A leucine in a loop of the target, a bacteriophage protein from Morganellaceae, is the landmark of this site: all three CDRs of the starting nanobody converge on it.

Target sequence: MLVEITLSPIPNQTTSFTIGTDLIDLTLESRLGNIFATVQKNGEYLVCNRICRNLSYICRWLVFVDIEGNTDPQYTGLGSRYKLVWNDEI

Starting nanobody: EVQLVESGGGLVQPGGSLTLSCAASGFVSSSDIMAWYRQAPGKKRELVAAIFGKSSAIYMDSVKGRFTISRDNAKNSVYLQMNSLRAEDTAVYYCARHDFDPGEDDSWGQGTLVTVSS

Modelled complex:
Amino acid sequence: MLVEITLSPIPNQTTSFTIGTDLIDLTLESRLGNIFATVQKNGEYLVCNRICRNLSYICRWLVFVDIEGNTDPQYTGLGSRYKLVWNDEI
Amino acid sequence: EVQLVESGGGLVQPGGSLTLSCAASGFVSSSDIMAWYRQAPGKKRELVAAIFGKSSAIYMDSVKGRFTISRDNAKNSVYLQMNSLRAEDTAVYYCARHDFDPGEDDSWGQGTLVTVSS
């Protein structure tokens, strides 16, 4: 099952969401045309400053999808062209 | 190194069906995302469908309800069932393996041509 994570089209953001009983804290930062992700689960870091590539997992369950082509996410397209999804079938 | 070989392309009339196959050689992780892309002459390569794990999939809007991506891990293969084909589906179709590690290169097949014409 794929769940879309709501994002804003801004260069830097921090958002939190719950998957089951786990609290996920996600920070996205834009640098030189790339987005870098830092993910915490219940306060424990899973990845720090992980570069985001199209259809390559940031960490277990989280991945960006370019719904139009095969380009890496850009902040101006977050929530529209570039969707962040959680996939529970890994 | 993973090699991908597409097959099943051909000429078909509008409303017809085709099944594309993609056979992978070498190691493909169940965490790799497999996808079909297509490219018509003079146009950008576009995502057709991607499959996450066993069955979770995303489709481009114009093929939803007509195309189905599937994956057979035992045969190390990915399929695209294309029904109700239209002229605008004419393109070279490429199978891709998106590596789990963003630092690694993706794998691409050489493509199979699908022509939808009366």

All structures and binding effects described here come from computational prediction, and none from laboratory measurement. Numbering runs sequentially along each chain, without an antibody scheme.

That leucine, target L55, meets binder I33, F52 and H98. CDR2 also covers the target's strand residues L2, V63 and V65 and hydrogen bonds to its E89, while binder framework residues Y37 and W108 rest against target N70. Each round makes replacements in the baseline, the best binder so far.

## Round 1: K54G+F100Y

In CDR2, K54 hydrogen bonds through its backbone to target E89, and in CDR3, F100 lies against target Y57. With both replaced, computed binding goes up, and the pair enters the baseline. G54 only grazes E89, but backbone hydrogen bonds now join Y100 to target Y57 and binder L47 to target E68. These may explain the gain, though neither replacement can be credited alone.

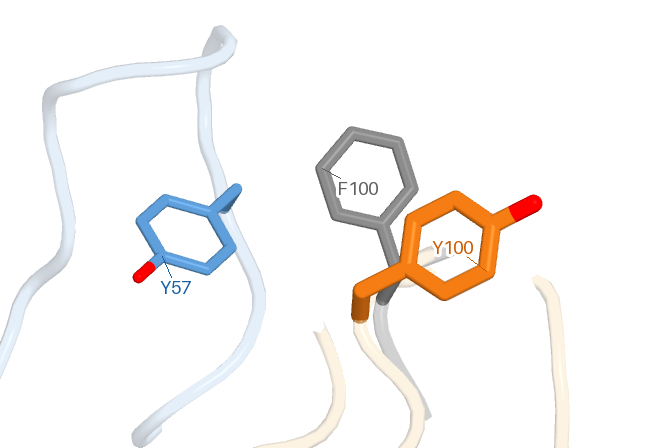
F100Y beside target Y57, with the old side chain gray, the new one orange and the target blue. These views use one predicted model apiece and draw its polar contacts as dashes; some don't hold up in repeat predictions, and the text doesn't count them.

## Round 2: G53Y

G53 in CDR2 makes only glancing contact with target E89. Tyrosine is predicted to improve binding and is carried forward. It lies against target E89 and I90, and its backbone hydrogen bonds to target N87. Either the added surface or the loss of glycine's flexibility could be responsible.

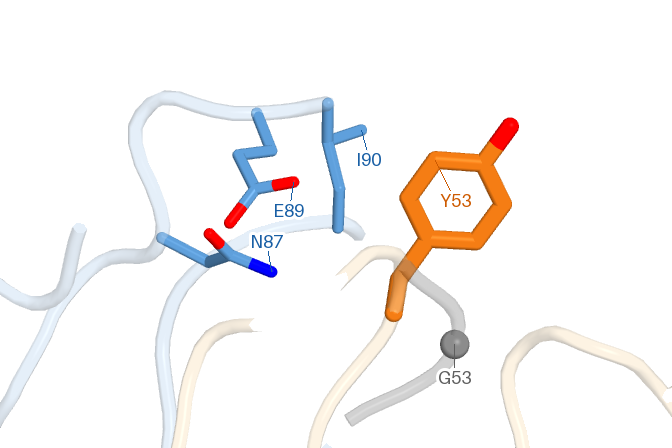
G53Y with target N87, E89 and I90.

## Round 3: S55G

The backbone of S55, also in CDR2, hydrogen bonds to target E89. Computed binding holds about level, so the baseline keeps serine. Glycine gives up that bond and binder Y53 loses its bond to target N87, but fresh contacts from binder A50 and F52 may compensate.

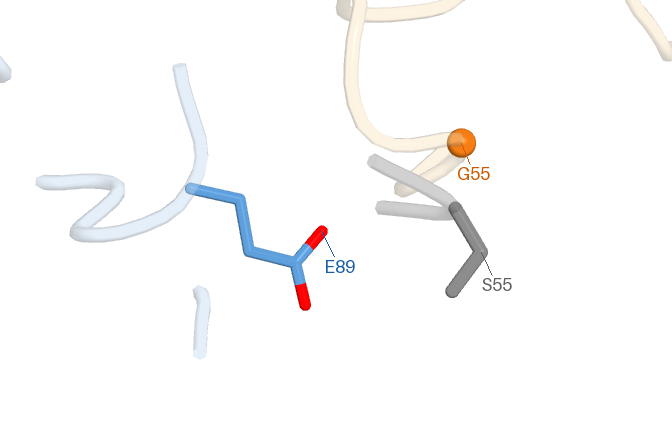
S55G with target E89.

## Round 4: S55H+H98Q

Binder S55 has its backbone bond to target E89, while H98 in CDR3 sits against target L55. The modelled interface deteriorates sharply, and the pair is dropped. Q98 still reaches L55, but H55 finds no stable partner and the bond between binder L47 and target E68 disappears. The binder may have shifted, through either replacement or both.

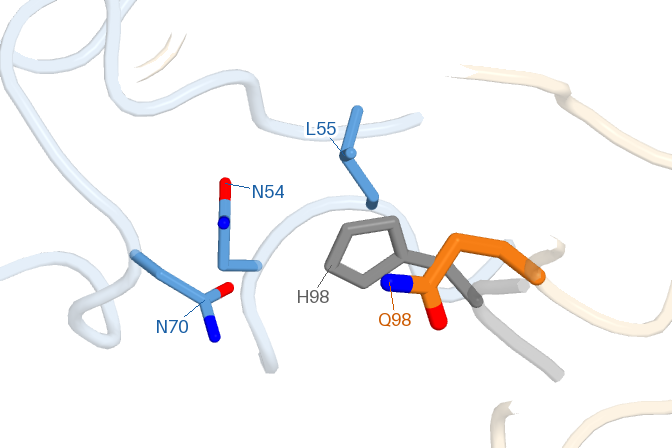
H98Q with target N54, L55 and N70.

## Round 5: H98L

This time H98, the neighbour of target L55, changes alone. Computed binding goes down steeply, and histidine stays. Leucine keeps the L55 contact, yet binder L47, D99 and Y100 lose their backbone bonds to the target. Hydrophobic contact seems insufficient here; the flat, polar histidine ring may help position the surrounding interface.

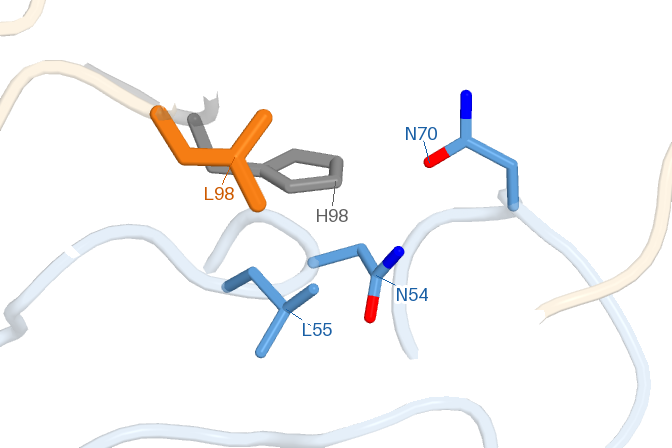
H98L with target N54, L55 and N70.

## Round 6: I33P

I33 in CDR1 nestles among target L55, Y57 and V63. Proline is predicted to impair binding and is set aside. It touches L55 and Y57 but misses V63, suggesting that it fills this hydrophobic patch less well than isoleucine.

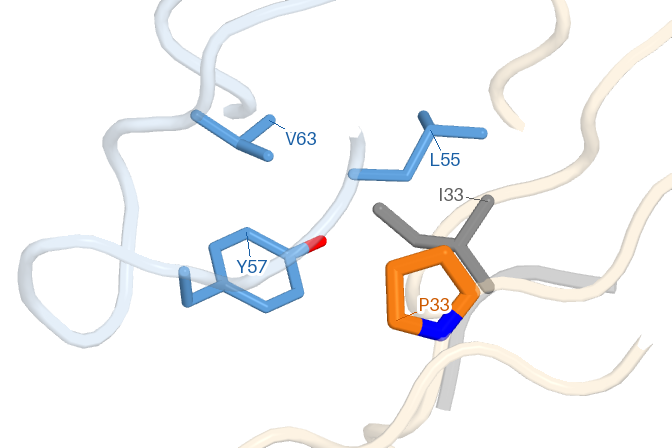
I33P with target L55, Y57 and V63.

## Round 7: I33L+P102I

I33 occupies that same patch, and P102 in CDR3 leans on target R50, R53 and S56. Computed binding goes down by a wide margin, so neither replacement is kept. L33 misses target V63, I102 meets target R50 and I51, and CDR2 loses backbone bonds to target N87 and E89. Isoleucine's shape may matter at 33, but the removal of proline confounds the comparison.

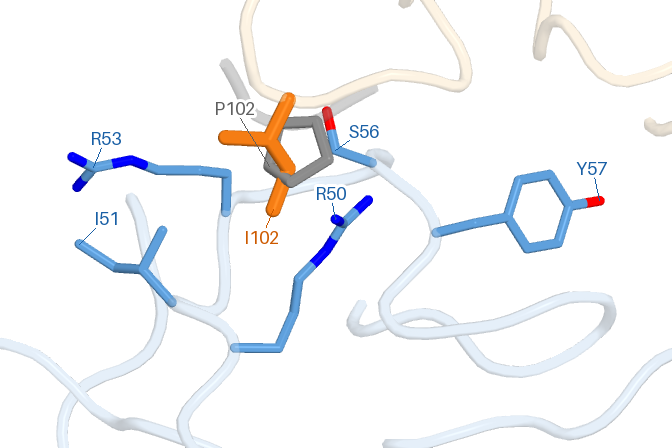
P102I with target R50, I51, R53, S56 and Y57.

## Round 8: D99W

D99 in CDR3 uses its backbone to hydrogen bond to target S56. The modelled interface deteriorates, leaving the baseline as it is. Tryptophan retains the bond and adds nothing, so the contacts do not explain the decline.

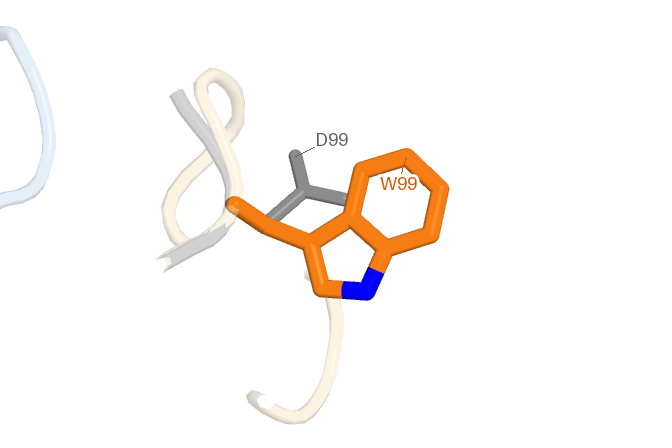
D99W, with no target residue near enough to draw.

## Round 9: H98N

Asparagine takes the place of binder H98 against target L55. It is predicted to impair binding and is not retained. The L55 contact survives, but binder F52 leaves that leucine and binder D99 loses its bond to target S56. Polarity alone apparently cannot stand in for histidine's shape.

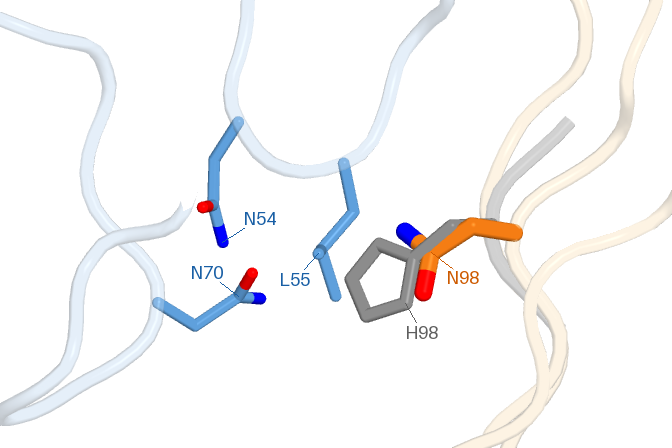
H98N with target N54, L55 and N70.

## Round 10: Y53G+G54R

Binder Y53 bonds to target N87 and touches target E89 and I90, while binder G54 just brushes E89. Computed binding goes down, and the baseline stands. Both new residues merely skim E89, and the N87 bond is gone. Undoing round 2 is a plausible cause, although arginine may contribute.

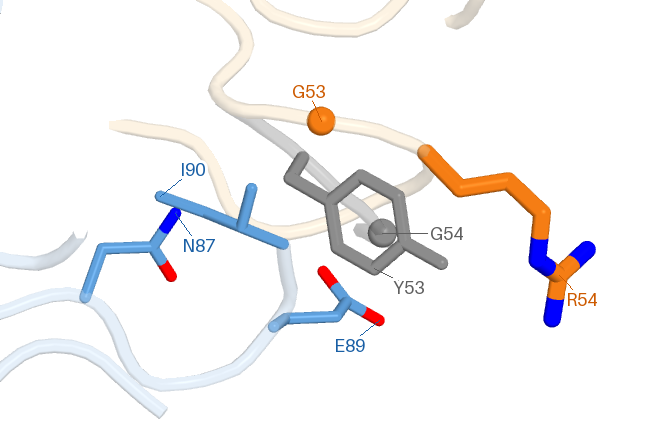
Y53G+G54R with target N87, E89 and I90.

## Round 11: D99E

Binder D99, backbone-bonded to target S56, becomes a longer acid. The modelled interface is about as good as before, and the replacement is not adopted. Glutamate preserves both charge and bond, and the loss of the backbone link between binder Y100 and target Y57 seems tolerable.

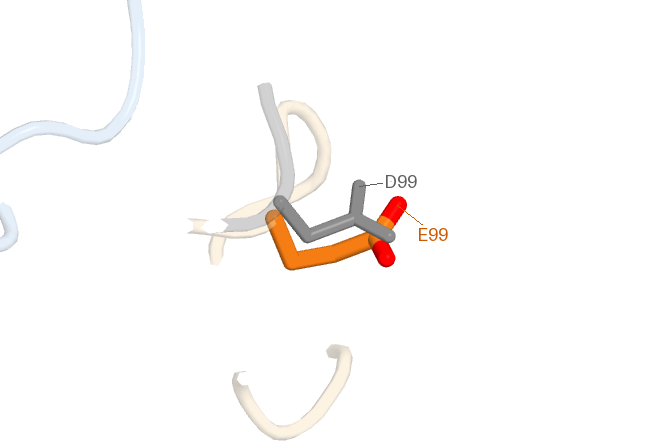
D99E, with no target residue within drawing range.

## Round 12: A57T

A57 in CDR2 scarcely reaches target L2. Computed binding is essentially unchanged, so alanine remains. Threonine is just as peripheral, which probably leaves its hydroxyl little to do.

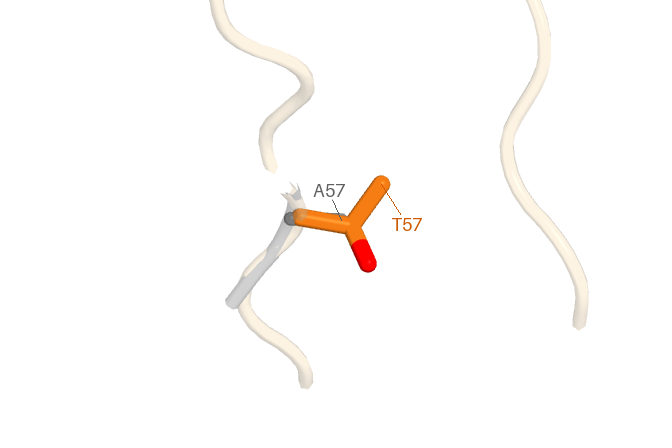
A57T, with no target residue close enough to show.

## Round 13: Y100N

Binder Y100 lies against target Y57 and pairs with its backbone. With asparagine the modelled interface deteriorates, and tyrosine is retained. N100 still touches Y57, but its backbone bonds to target S56 instead. A small amide likely covers this surface less well than an aromatic ring.

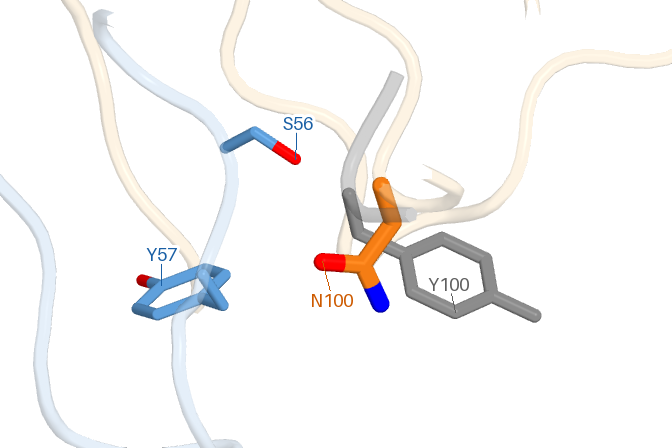
Y100N with target S56 and Y57.

## Round 14: Y53Q

Binder Y53 contacts target E89 and I90 alongside its backbone bond to target N87. Predicted binding hardly moves, and the baseline is unchanged. Glutamine keeps the N87 bond and the I90 contact, suggesting that the ring is dispensable here.

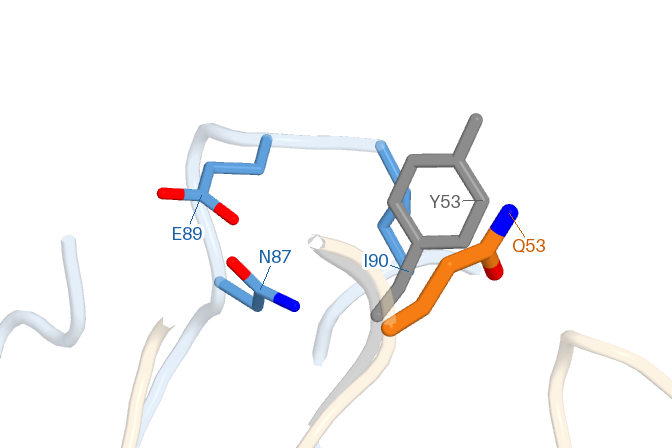
Y53Q with target N87, E89 and I90.

## Round 15: D99P

Proline replaces binder D99, whose link to the target is its backbone bond to S56. Computed binding goes up, and P99 joins the baseline. It has no lasting target contact, and other contacts are lost, including those of binder I33 and F52 with target V63. The contacts therefore do not explain the gain; proline may hold CDR3 in a favorable shape.

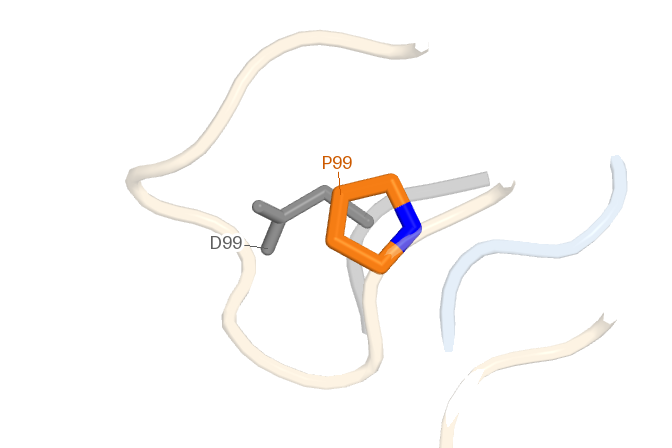
D99P, with no target residue near enough to include.

## Round 16: S31N+Y53A

S31 in CDR1 lightly brushes target Y57, while binder Y53 engages target N87, E89 and I90. The modelled interface improves, and both replacements are carried forward. A53 keeps the backbone bond to N87, N31 meets I90, and binder Y100 gains contact with target R60 and I90. A smaller residue at 53 may make room around I90, but the two effects cannot be separated.

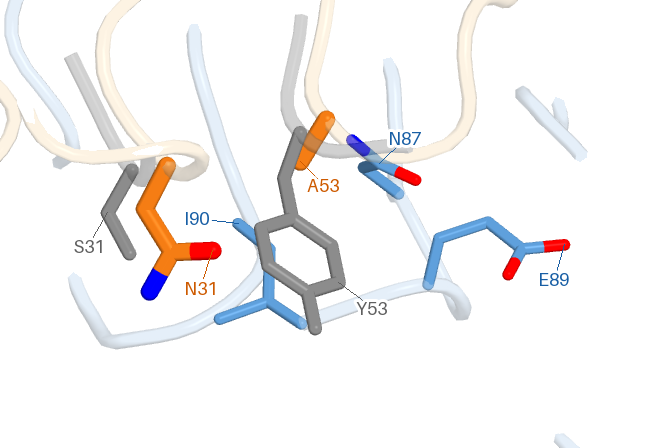
S31N+Y53A with target N87, E89 and I90.

## Round 17: A53S+A57T

Binder A53 bonds through its backbone to target N87, whereas binder A57 now has no regular target partner. Computed binding stays about the same, and both alanines remain. Serine also hydrogen bonds to N87 and threonine stays unengaged, so the hydroxyls appear to add little.

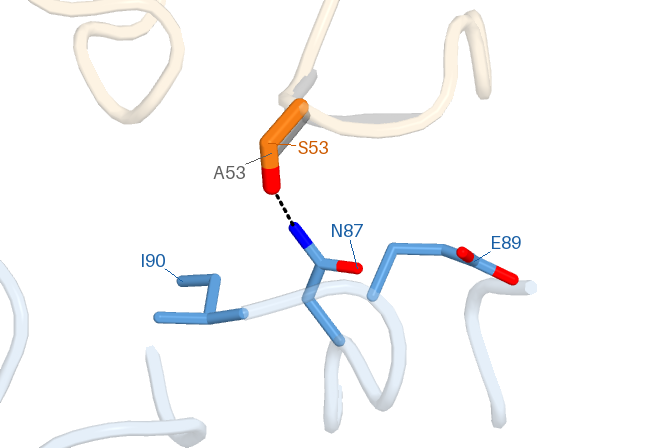
A53S with target N87, E89 and I90.

## Round 18: Y100F

Binder Y100 now sits among target Y57, R60 and I90 and hydrogen bonds to the R60 backbone. Removing its hydroxyl has no clear predicted effect, so the baseline keeps tyrosine. Phenylalanine loses the bond but touches the same residues, implying that the ring does most of the work.

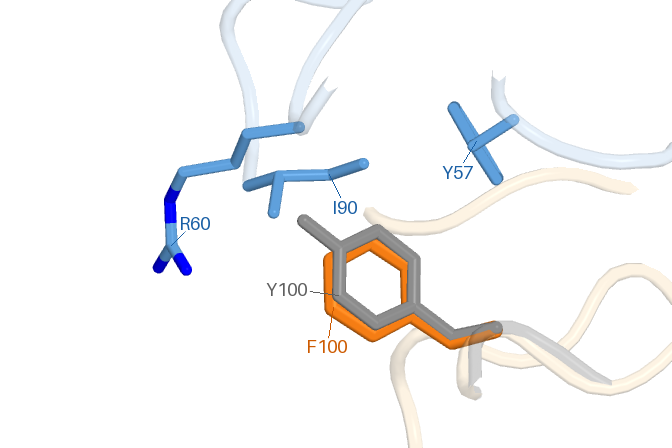
Y100F with target Y57, R60 and I90.

## What the predictions favor

The best design is the baseline from round 16, which differs from the start by S31N+G53A+K54G+D99P+F100Y. Its computed binding is far better, and its interface is modelled with confidence.

Final nanobody: EVQLVESGGGLVQPGGSLTLSCAASGFVSSNDIMAWYRQAPGKKRELVAAIFAGSSAIYMDSVKGRFTISRDNAKNSVYLQMNSLRAEDTAVYYCARHPYDPGEDDSWGQGTLVTVSS

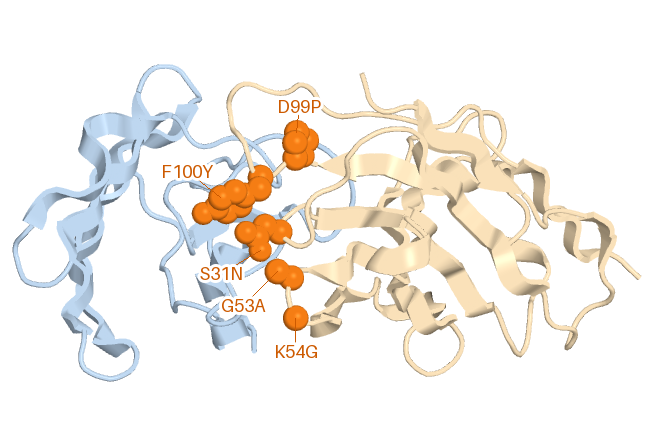
The final complex, with the target pale blue, the binder pale orange and side chains that differ from the start as orange spheres.

The predictions favor a binder that surrounds target L55 with I33, F52 and H98. Histidine at 98 and isoleucine at 33 outperform every variant tried, although some of those carried a second replacement. Binder F52 and I58 extend the hydrophobic cover to target L2 and V65, while framework Y37, L47 and W108 meet the target loop from I67 to N70; these five positions were never varied.

In CDR3, the models prefer proline at 99 and an aromatic ring at 100, with the hydroxyl optional. Binder position 53 appears to need a residue other than glycine that maintains a hydrogen bond to target N87, and a small one works well together with N31. Threonine at binder position 57 makes little difference.

The changes to avoid, by these predictions, are aliphatic or amide side chains at 98, proline at 33, I33L combined with P102I, tryptophan at 99, asparagine at 100 and glycine at 53.